Mutating a nanobody against a Bacteroidota lipoprotein

A leucine, set just after two glycines in a loop, stands out in the largely polar site on this target, a lipoprotein from Bacteroidota (possibly a single domain of it). The binder is a nanobody of 113 residues. All structures and effects on binding described here are computed, and none is measured.

Target sequence: MKYCIILASFLVLSGCKTNAQKLNVTTIYSETDRVTKEVPETGAVHTYTTRKEVTKRLNPMIVMTSKNAEILKFRIQGNISSGGLNINKIRKIRFEKGQQNGNNITLRYFAEVKKIPGKEGSDVVGYNYTKDETYKIPGDVKIIKIELYEDRIKNTSGTTPKLIAEQTFNFFAKI

Starting nanobody: QVQLVESGGGLVQPGRSLRLSCAASGYGFGVLYMAWYRQAPGKQRELVASIQDGEPNFYADSVKGRFTISRDNGKNTVYLQMNSLKPEDTAVYYCNVLELVYWGQGTQVTVSS

Predicted structure:
Amino acid sequence: MKYCIILASFLVLSGCKTNAQKLNVTTIYSETDRVTKEVPETGAVHTYTTRKEVTKRLNPMIVMTSKNAEILKFRIQGNISSGGLNINKIRKIRFEKGQQNGNNITLRYFAEVKKIPGKEGSDVVGYNYTKDETYKIPGDVKIIKIELYEDRIKNTSGTTPKLIAEQTFNFFAKI
Amino acid sequence: QVQLVESGGGLVQPGRSLRLSCAASGYGFGVLYMAWYRQAPGKQRELVASIQDGEPNFYADSVKGRFTISRDNGKNTVYLQMNSLKPEDTAVYYCNVLELVYWGQGTQVTVSS
């Protein structure tokens, strides 16, 4: 029986004791873009209106920020699309520690995405997210694999979380 | 930057089929919403079909049973299979990504005897 479950009679305690870091979310903006293209078959020039992103999207990544023999610090980052009549919000990044397998452990993070009713602002096309994490390395662990998933919660079709980034940290190798 | 490349339009006789394609590029992750709109001369642009992860596909009443929207697994490409084409399906068909946000230039479909 997990200690957090017993104490969770009032509150959800999952993930908050060992990963005390704030989820940071910033907006991805666009502006009107008039595009001119040549029609290949005729050479005619066609102009139409769409959107151009003016905020850079963060690629999904797990970036080590520091490590020593006892502590691994890293940043989880990524983005989600949101716009028009299709509002998506990053709800939280859920942590699930995998079983330790010999000298190896897997840490799994789930960026939870929820669709909500309404209409986005006309220039909003998504959100970037970052979360800094600190993990105390168990004494016999030499390889830590970190996985980041996108998890679309409460969808009607029952979609499964999708792996969007991973990184492996090896404490044996010097390079 | 996001770019939409549409293809598959053309001139066909009534009762024939066409398959439209739209590839979205410059988008860092999977697109959540992809749709086909159409605009006939003198008409307003109307939604034809849409596909969104975790939701049933949508079809306008005028195309149900004849048109099928689908997407390539793991890619940002949406298709519209148009069967049993009628003259009233004549229009410019537009790819839309992220509901009413990103648009392609459109591809002409003409159904004429």

Residues are numbered sequentially along each chain, not by an antibody scheme. The leucine is target Leu85, and in the starting model it lies against Glu99 and Leu100 of the binder's CDR3 loop. CDR1 reaches target Arg57, Ser81 and Arg152, CDR2 meets target Asn86, and the framework touches the target strand running from Tyr48 to Glu53. Each candidate is made from the current lead, the best design so far, which at first is the starting nanobody.

1. Q: Is the V101W, Y102W candidate predicted to be affinity-enhancing, affinity-reducing or neutral? A: Affinity-reducing, by a large predicted margin. In the lead's CDR3, Val101 rests against target Arg51 and Gly83, while Tyr102 contacts target Arg51, Glu53 and Val125 and hydrogen-bonds to Glu53. The candidate cannot be placed reliably on the target. Two tryptophans may be too bulky here, and the tyrosine hydroxyl is gone. Neither mutation is kept.

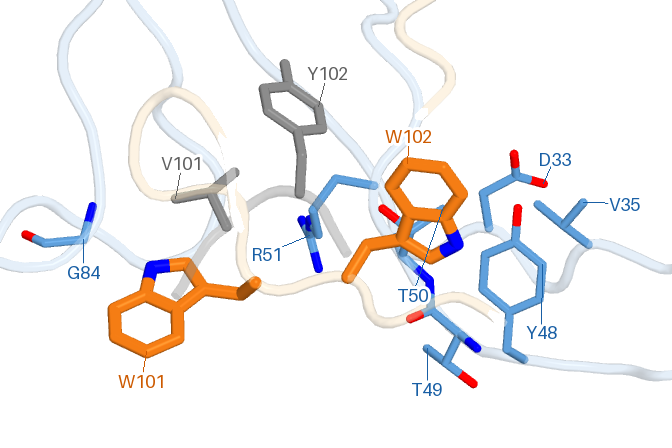
V101W and Y102W near target Thr50, Arg51 and Gly84, with old side chains gray, new ones orange and target residues blue. The close-ups each come from a single predicted structure, whose polar contacts are dashed; the description keeps to bonds found in a majority of the models.

2. Q: Do F29W, E55D and Y102R leave predicted binding unchanged? A: No, predicted binding falls sharply. Binder Phe29 in CDR1 has no lasting target contact, and Glu55 in CDR2 only grazes target Lys115 and Thr156. Replacing binder Tyr102 with arginine would put a positive charge beside target Arg51, which may repel it. No dependable pose emerges to check that idea, and the lead stands.

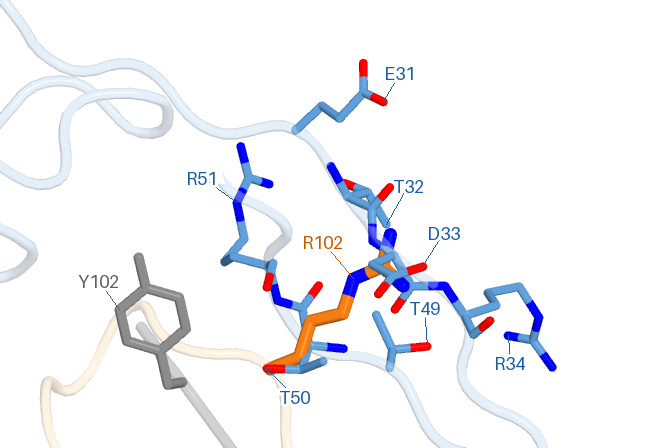
Y102R with target Asp33, Thr50 and Arg51.

3. Q: Does the G54D, Y102I candidate gain or lose modelled affinity compared with the current lead? A: It loses a great deal in the model. Binder Gly54 in CDR2 lightly touches target Asn155, Thr156 and Thr159, and the candidate's placement is uncertain. Isoleucine is hydrophobic but cannot reproduce the hydrogen bond from binder Tyr102 to target Glu53, while aspartate may strain CDR2. Either could be responsible, and both are dropped.

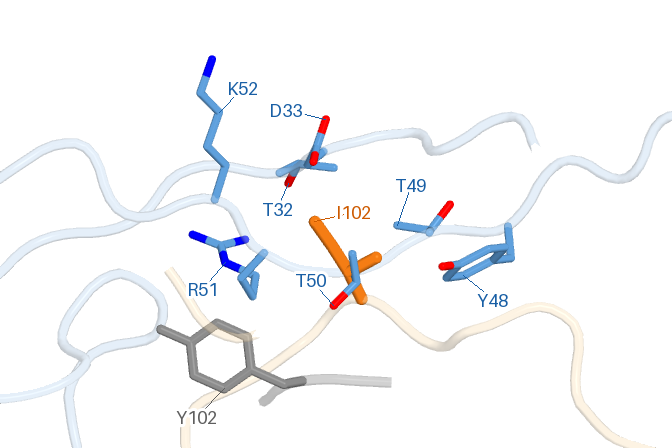
Y102I with target Thr50, Arg51 and Lys52.

4. Q: Are Y27S, F29I and G30I together harmful or helpful to predicted binding? A: Helpful, apparently. In the lead's CDR1, Tyr27 lies against target Arg57 and hydrogen-bonds to target Ser81, while Phe29 and Gly30 make no steady contact. Now binder Ser27 hydrogen-bonds to target Glu53, and Ile29 takes over the contact with Arg57. Binder Ile30 meets the nonpolar target residues Pro60 and Ile164, and the backbones of binder Gly28 and Ile30 bond to target Asn79 and Ser81, respectively. The gain probably reflects more of the loop engaging. This candidate becomes the current lead.

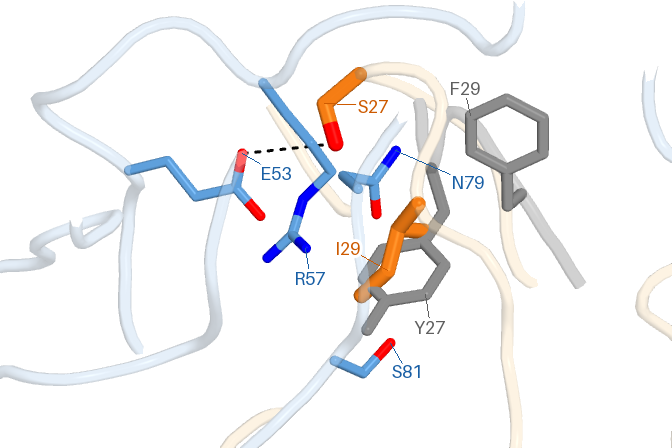
Y27S and F29I with target Glu53, Arg57, Asn79 and Ser81.

5. Q: Is the S27Y, L32S, Y33K candidate expected to bind more strongly than the current lead? A: No, it is predicted to be much weaker. In the lead's CDR1, Ser27 bonds to target Glu53, Leu32 leans on target Arg152, and Tyr33 brushes target Asn86. The candidate finds no convincing position. Serine offers less packing surface than leucine, and lysine adds positive charge near a basic patch, but these are only possible causes. The lead stays.

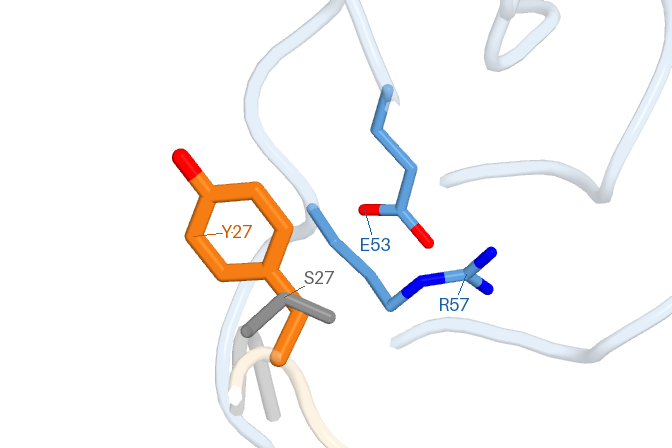
S27Y with target Glu53 and Arg57.

6. Q: How does the prediction classify I29P, G54D and L98F: affinity-enhancing, affinity-reducing or neutral? A: Strongly affinity-reducing, as computed. Binder Ile29 contacts target Arg57, the binder Gly54 backbone bonds to target Lys154 and Ser157, and binder Leu98 fits against target Ser81, Ser82, Gly83 and Val125. No trustworthy complex results after mutation. Proline could distort CDR1, aspartate could disturb the CDR2 backbone, and phenylalanine could crowd the leucine's niche. None is carried forward.

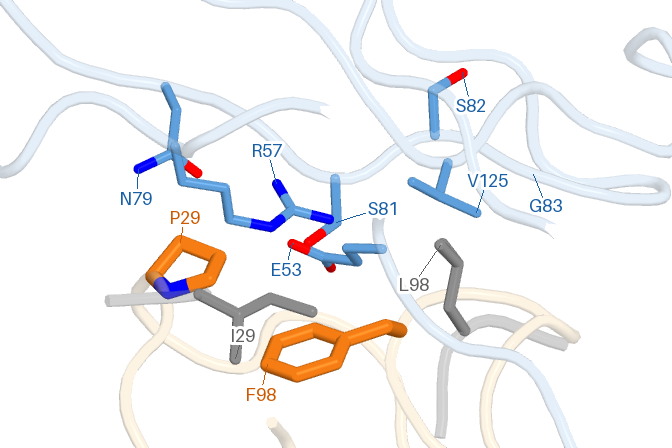
L98F and I29P with target Arg57, Ser81, Gly83 and Val125.

7. Q: Do G28Y and L100N leave predicted binding unchanged? A: Yes, essentially unchanged. Binder Tyr28 keeps the backbone hydrogen bond that glycine makes to target Asn79 and adds contact with target Asn59. In CDR3, Asn100 hardly reaches target Leu85, against which the lead's Leu100 packs. A gain in one loop may offset a loss in the other, or both effects may be small. The current lead is retained.

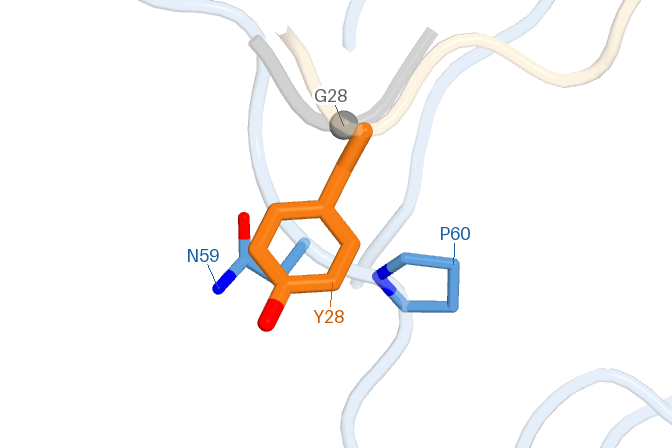
G28Y with target Asn59 and Pro60.

8. Q: Does the S27D, L32T, L100Y candidate gain or lose predicted affinity? A: Neither; computed affinity is about conserved. Binder Asp27 lacks the serine's bond to target Glu53 and only skims target Arg57. Binder Thr32 trades the leucine's packing against target Arg152 for faint contact with it and Glu150, while binder Tyr100 still covers target Leu85. Elsewhere, binder Leu98 picks up target Asn86, and binder Gln1 stops packing against Glu53. The contacts do not fully explain why these losses cost so little. The lead does not change.

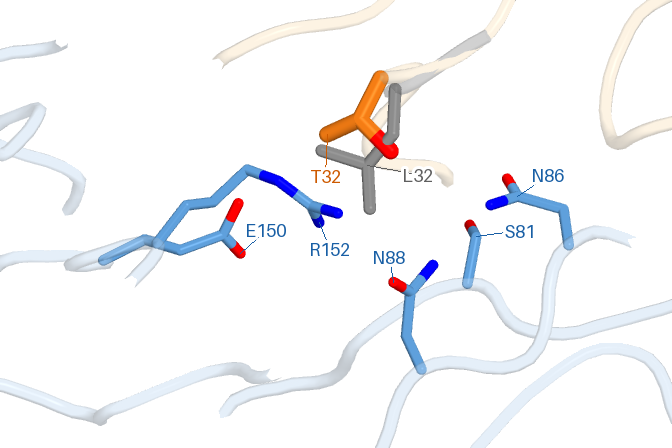
L32T with target Asn88, Glu150 and Arg152.

9. Q: Are Y33F, E99V and Y102V harmful or helpful in the model? A: Very harmful, apparently. Binder Tyr33 is in marginal contact with target Asn86, and binder Glu99 lies along target Leu85. Binder Tyr102 sits against target Arg51 and Val125 and bonds to Glu53. The candidate has no credible docked arrangement. Valine lacks the tyrosine's reach and hydroxyl, a plausible cause, though the other mutations may contribute. All are discarded.

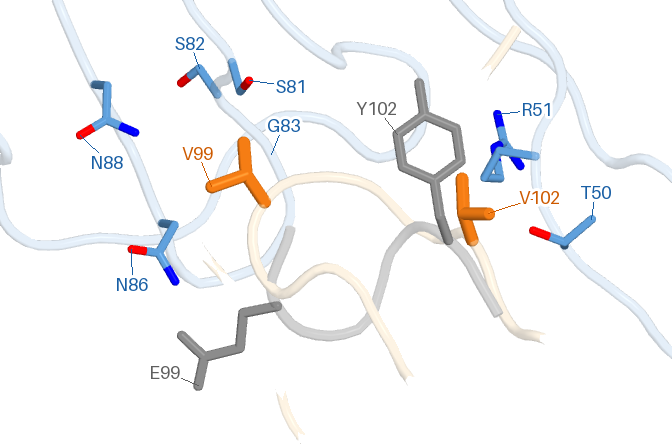
E99V and Y102V with target Arg51, Gly83 and Asn86.

10. Q: Is the L32R, Q52D, E99G candidate a stronger predicted binder than the current lead? A: No, it is computed to be far weaker. Binder Leu32 rests on target Arg152, binder Gln52 in CDR2 grazes target Asn86, Lys115 and Arg152, and binder Glu99 meets target Leu85. The new contacts are unknown because the pose is unreliable. An arginine facing Arg152 may be repelled, and glycine may loosen CDR3. The lead holds.

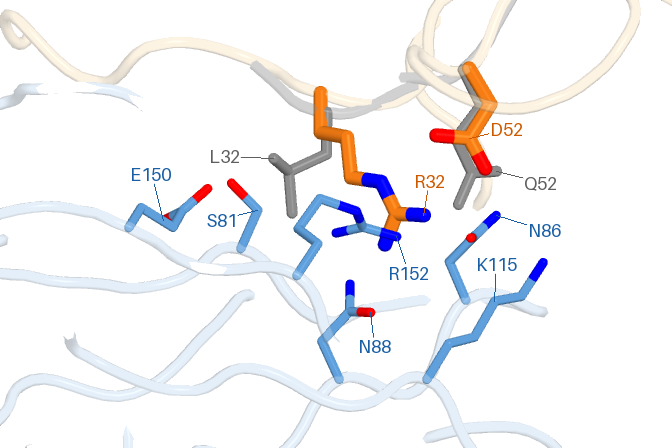
L32R and Q52D with target Asn86, Lys115 and Arg152.

11. Q: Is the G54E, E55M candidate modelled as affinity-enhancing, affinity-reducing or neutral? A: Affinity-reducing, with a large predicted drop. Both mutations fall in CDR2, where the lead's Gly54 makes backbone bonds to target Lys154 and Ser157 and its Glu55 just reaches Lys154. The candidate does not settle on the target with any certainty. Glycine may permit a turn that larger residues resist, and methionine removes a negative charge near the lysine. Neither is adopted.

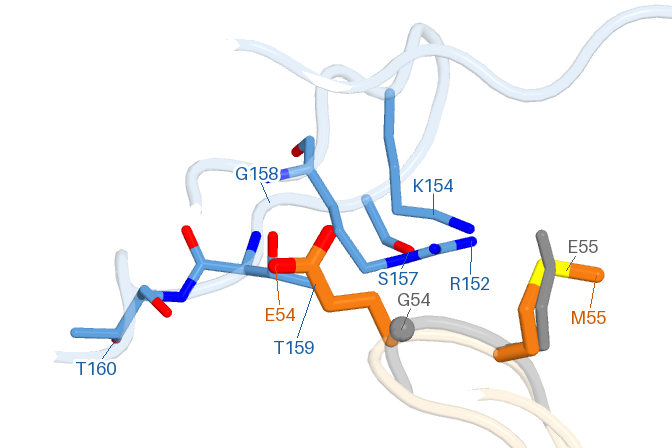
E55M and G54E with target Lys154, Ser157 and Thr159.

12. Q: Do L98M and E99M leave modelled binding unchanged? A: No, modelled binding goes down steeply. In the lead, Leu98 nestles against target Ser81 through Gly83 and Val125, with Glu99 beside target Leu85. The double methionine gives no reliable pose. Methionine is as nonpolar a substitute as one might wish for leucine, so the branched shape at position 98, the glutamate at 99, or both may matter. The lead remains.

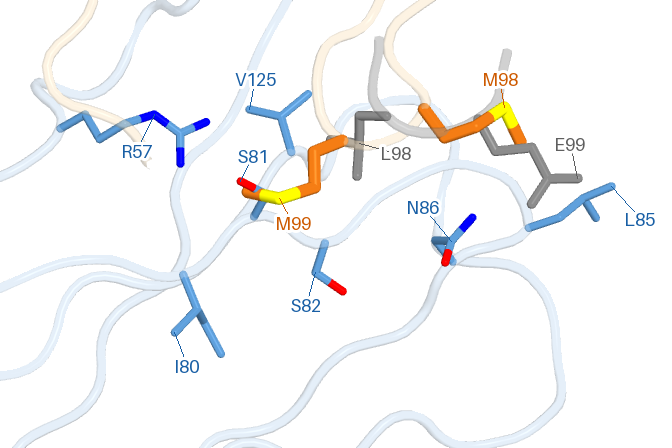
L98M and E99M with target Ser81, Ser82, Leu85 and Val125.

13. Q: Compared with the current lead, is the S27Y, I30S candidate expected to gain or lose affinity? A: It loses predicted affinity. Binder Tyr27 gives up the serine's bond to target Glu53 and merely brushes target Arg57. Binder Ser30 loses the isoleucine's packing against target Pro60 and Ile164 and its backbone bond to Ser81, leaving a faint touch on target Lys162. The nanobody shifts, and its Gly28, Ile29 and Leu98 lose their respective contacts with target Asn79, Arg57 and Val125. The replaced pair seems to help seat CDR1, and it stays in the lead.

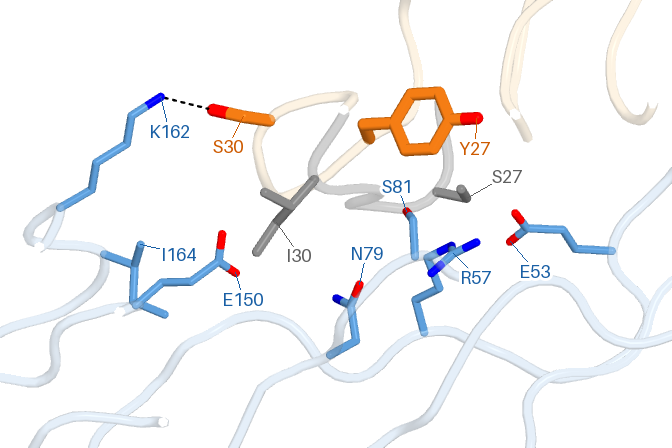
I30S and S27Y with target Glu53, Arg57, Lys162 and Ile164.

14. Q: Are L98V, E99G and V101D harmful or helpful to computed binding? A: Severely harmful, apparently. Binder Leu98, Glu99 and Val101 together cover target Ser81 through Gly83, Leu85, Val125 and Arg51. With all three replaced, the model cannot position the nanobody confidently. Shorter side chains probably remove packing, and any attraction between the aspartate and target Arg51 appears insufficient to compensate. The candidate is set aside.

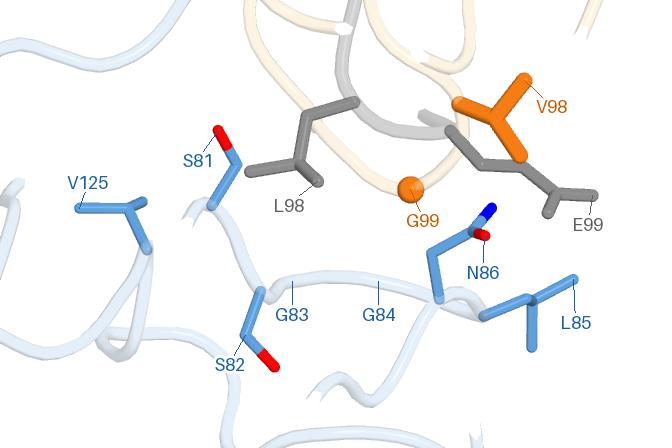
L98V and E99G with target Ser82, Gly83, Leu85 and Val125.

15. Q: Is the G28Y, L32Q candidate predicted to be a stronger binder than the current lead? A: Yes, much stronger by prediction. Binder Tyr28 preserves the glycine's backbone bond to target Asn79 and lays its side chain against target Arg57, Leu58 and Asn59. Binder Gln32 keeps the leucine's contact with target Arg152 and adds a hydrogen bond to target Glu150. The binder Glu99 backbone also gains a bond to target Asn86. Glutamine seems to suit this charged patch by combining length with a polar tip. Since G28Y is neutral when paired with L100N, its partner evidently matters, but neither mutation is tested alone. Both enter the current lead.

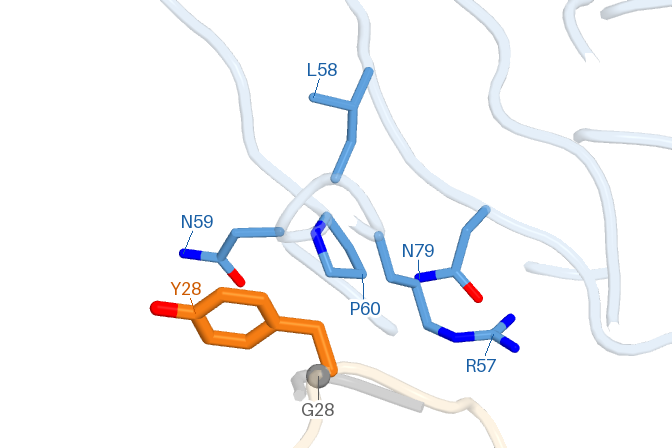
G28Y with target Arg57, Leu58, Asn59 and Asn79.

16. Q: Do I29M, Y33L and G54E count as affinity-enhancing, affinity-reducing or neutral in the prediction? A: Affinity-reducing, and the computed loss is large. In the lead, Ile29 contacts target Arg57 and Ser81, Tyr33 now rests on target Asn86, and the Gly54 backbone bonds to target Lys154. The candidate has no well-supported pose. An acidic residue at binder position 54 again accompanies a loss, though altered CDR1 packing could also be at fault. The lead is kept.

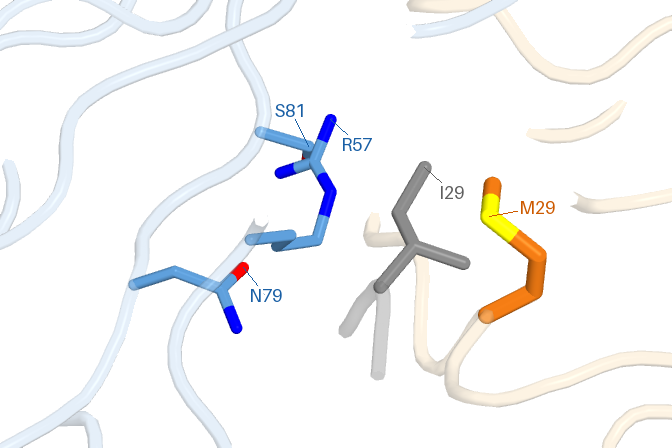
I29M with target Arg57, Asn79 and Ser81.

The best design overall is candidate 15. It carries Y27S, G28Y, F29I, G30I and L32Q, all in CDR1, has a confidently modelled interface, and is predicted to bind far better than the starting nanobody.

Final nanobody: QVQLVESGGGLVQPGRSLRLSCAASGSYIIVQYMAWYRQAPGKQRELVASIQDGEPNFYADSVKGRFTISRDNGKNTVYLQMNSLKPEDTAVYYCNVLELVYWGQGTQVTVSS

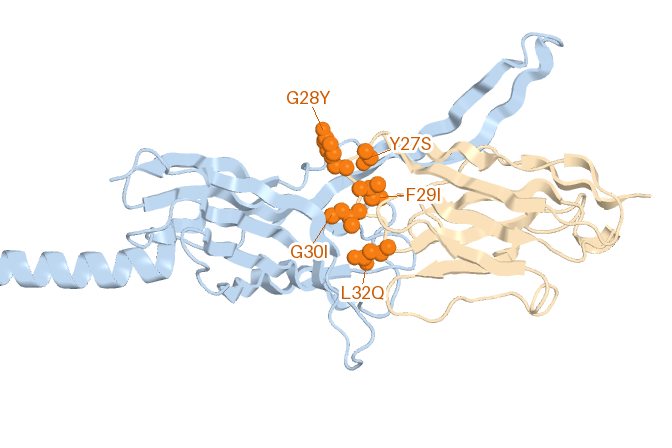
The whole final complex, with the target pale blue, the binder pale orange and side chains that differ from the start as orange spheres.

The predictions favor a CDR1 that combines side-chain packing with backbone bonds to target Asn79 and Ser81. The preferred binder set is a small polar Ser27 for target Glu53, an aromatic Tyr28 and aliphatic Ile29 along the target's Arg57 loop, a hydrophobic Ile30 for target Pro60 and Ile164, and a long, neutral, polar Gln32 for target Glu150 and Arg152.

In CDR3 they favor keeping branched Leu98 and Val101, along with Glu99, around the target loop from Ser81 to Asn86, and keeping the ring and hydroxyl of Tyr102 at target Arg51 and Glu53. Binder position 100 looks more tolerant. In CDR2, Gly54 supplies a backbone bond, while Asp53 and Glu55 form salt bridges with target Lys162 and Lys154. Framework Gln1, Trp103 and Gln105 hold the target strand from His46 to Glu53.

The predictions disfavor an acidic side chain at binder position 54, the pairing of Tyr27 with Ser30, and every candidate that replaces binder Tyr33, Leu98, Glu99, Val101 or Tyr102. Because the mutations always come in groups, these cautions rest on recurring patterns or particular combinations, and no single residue's share is established.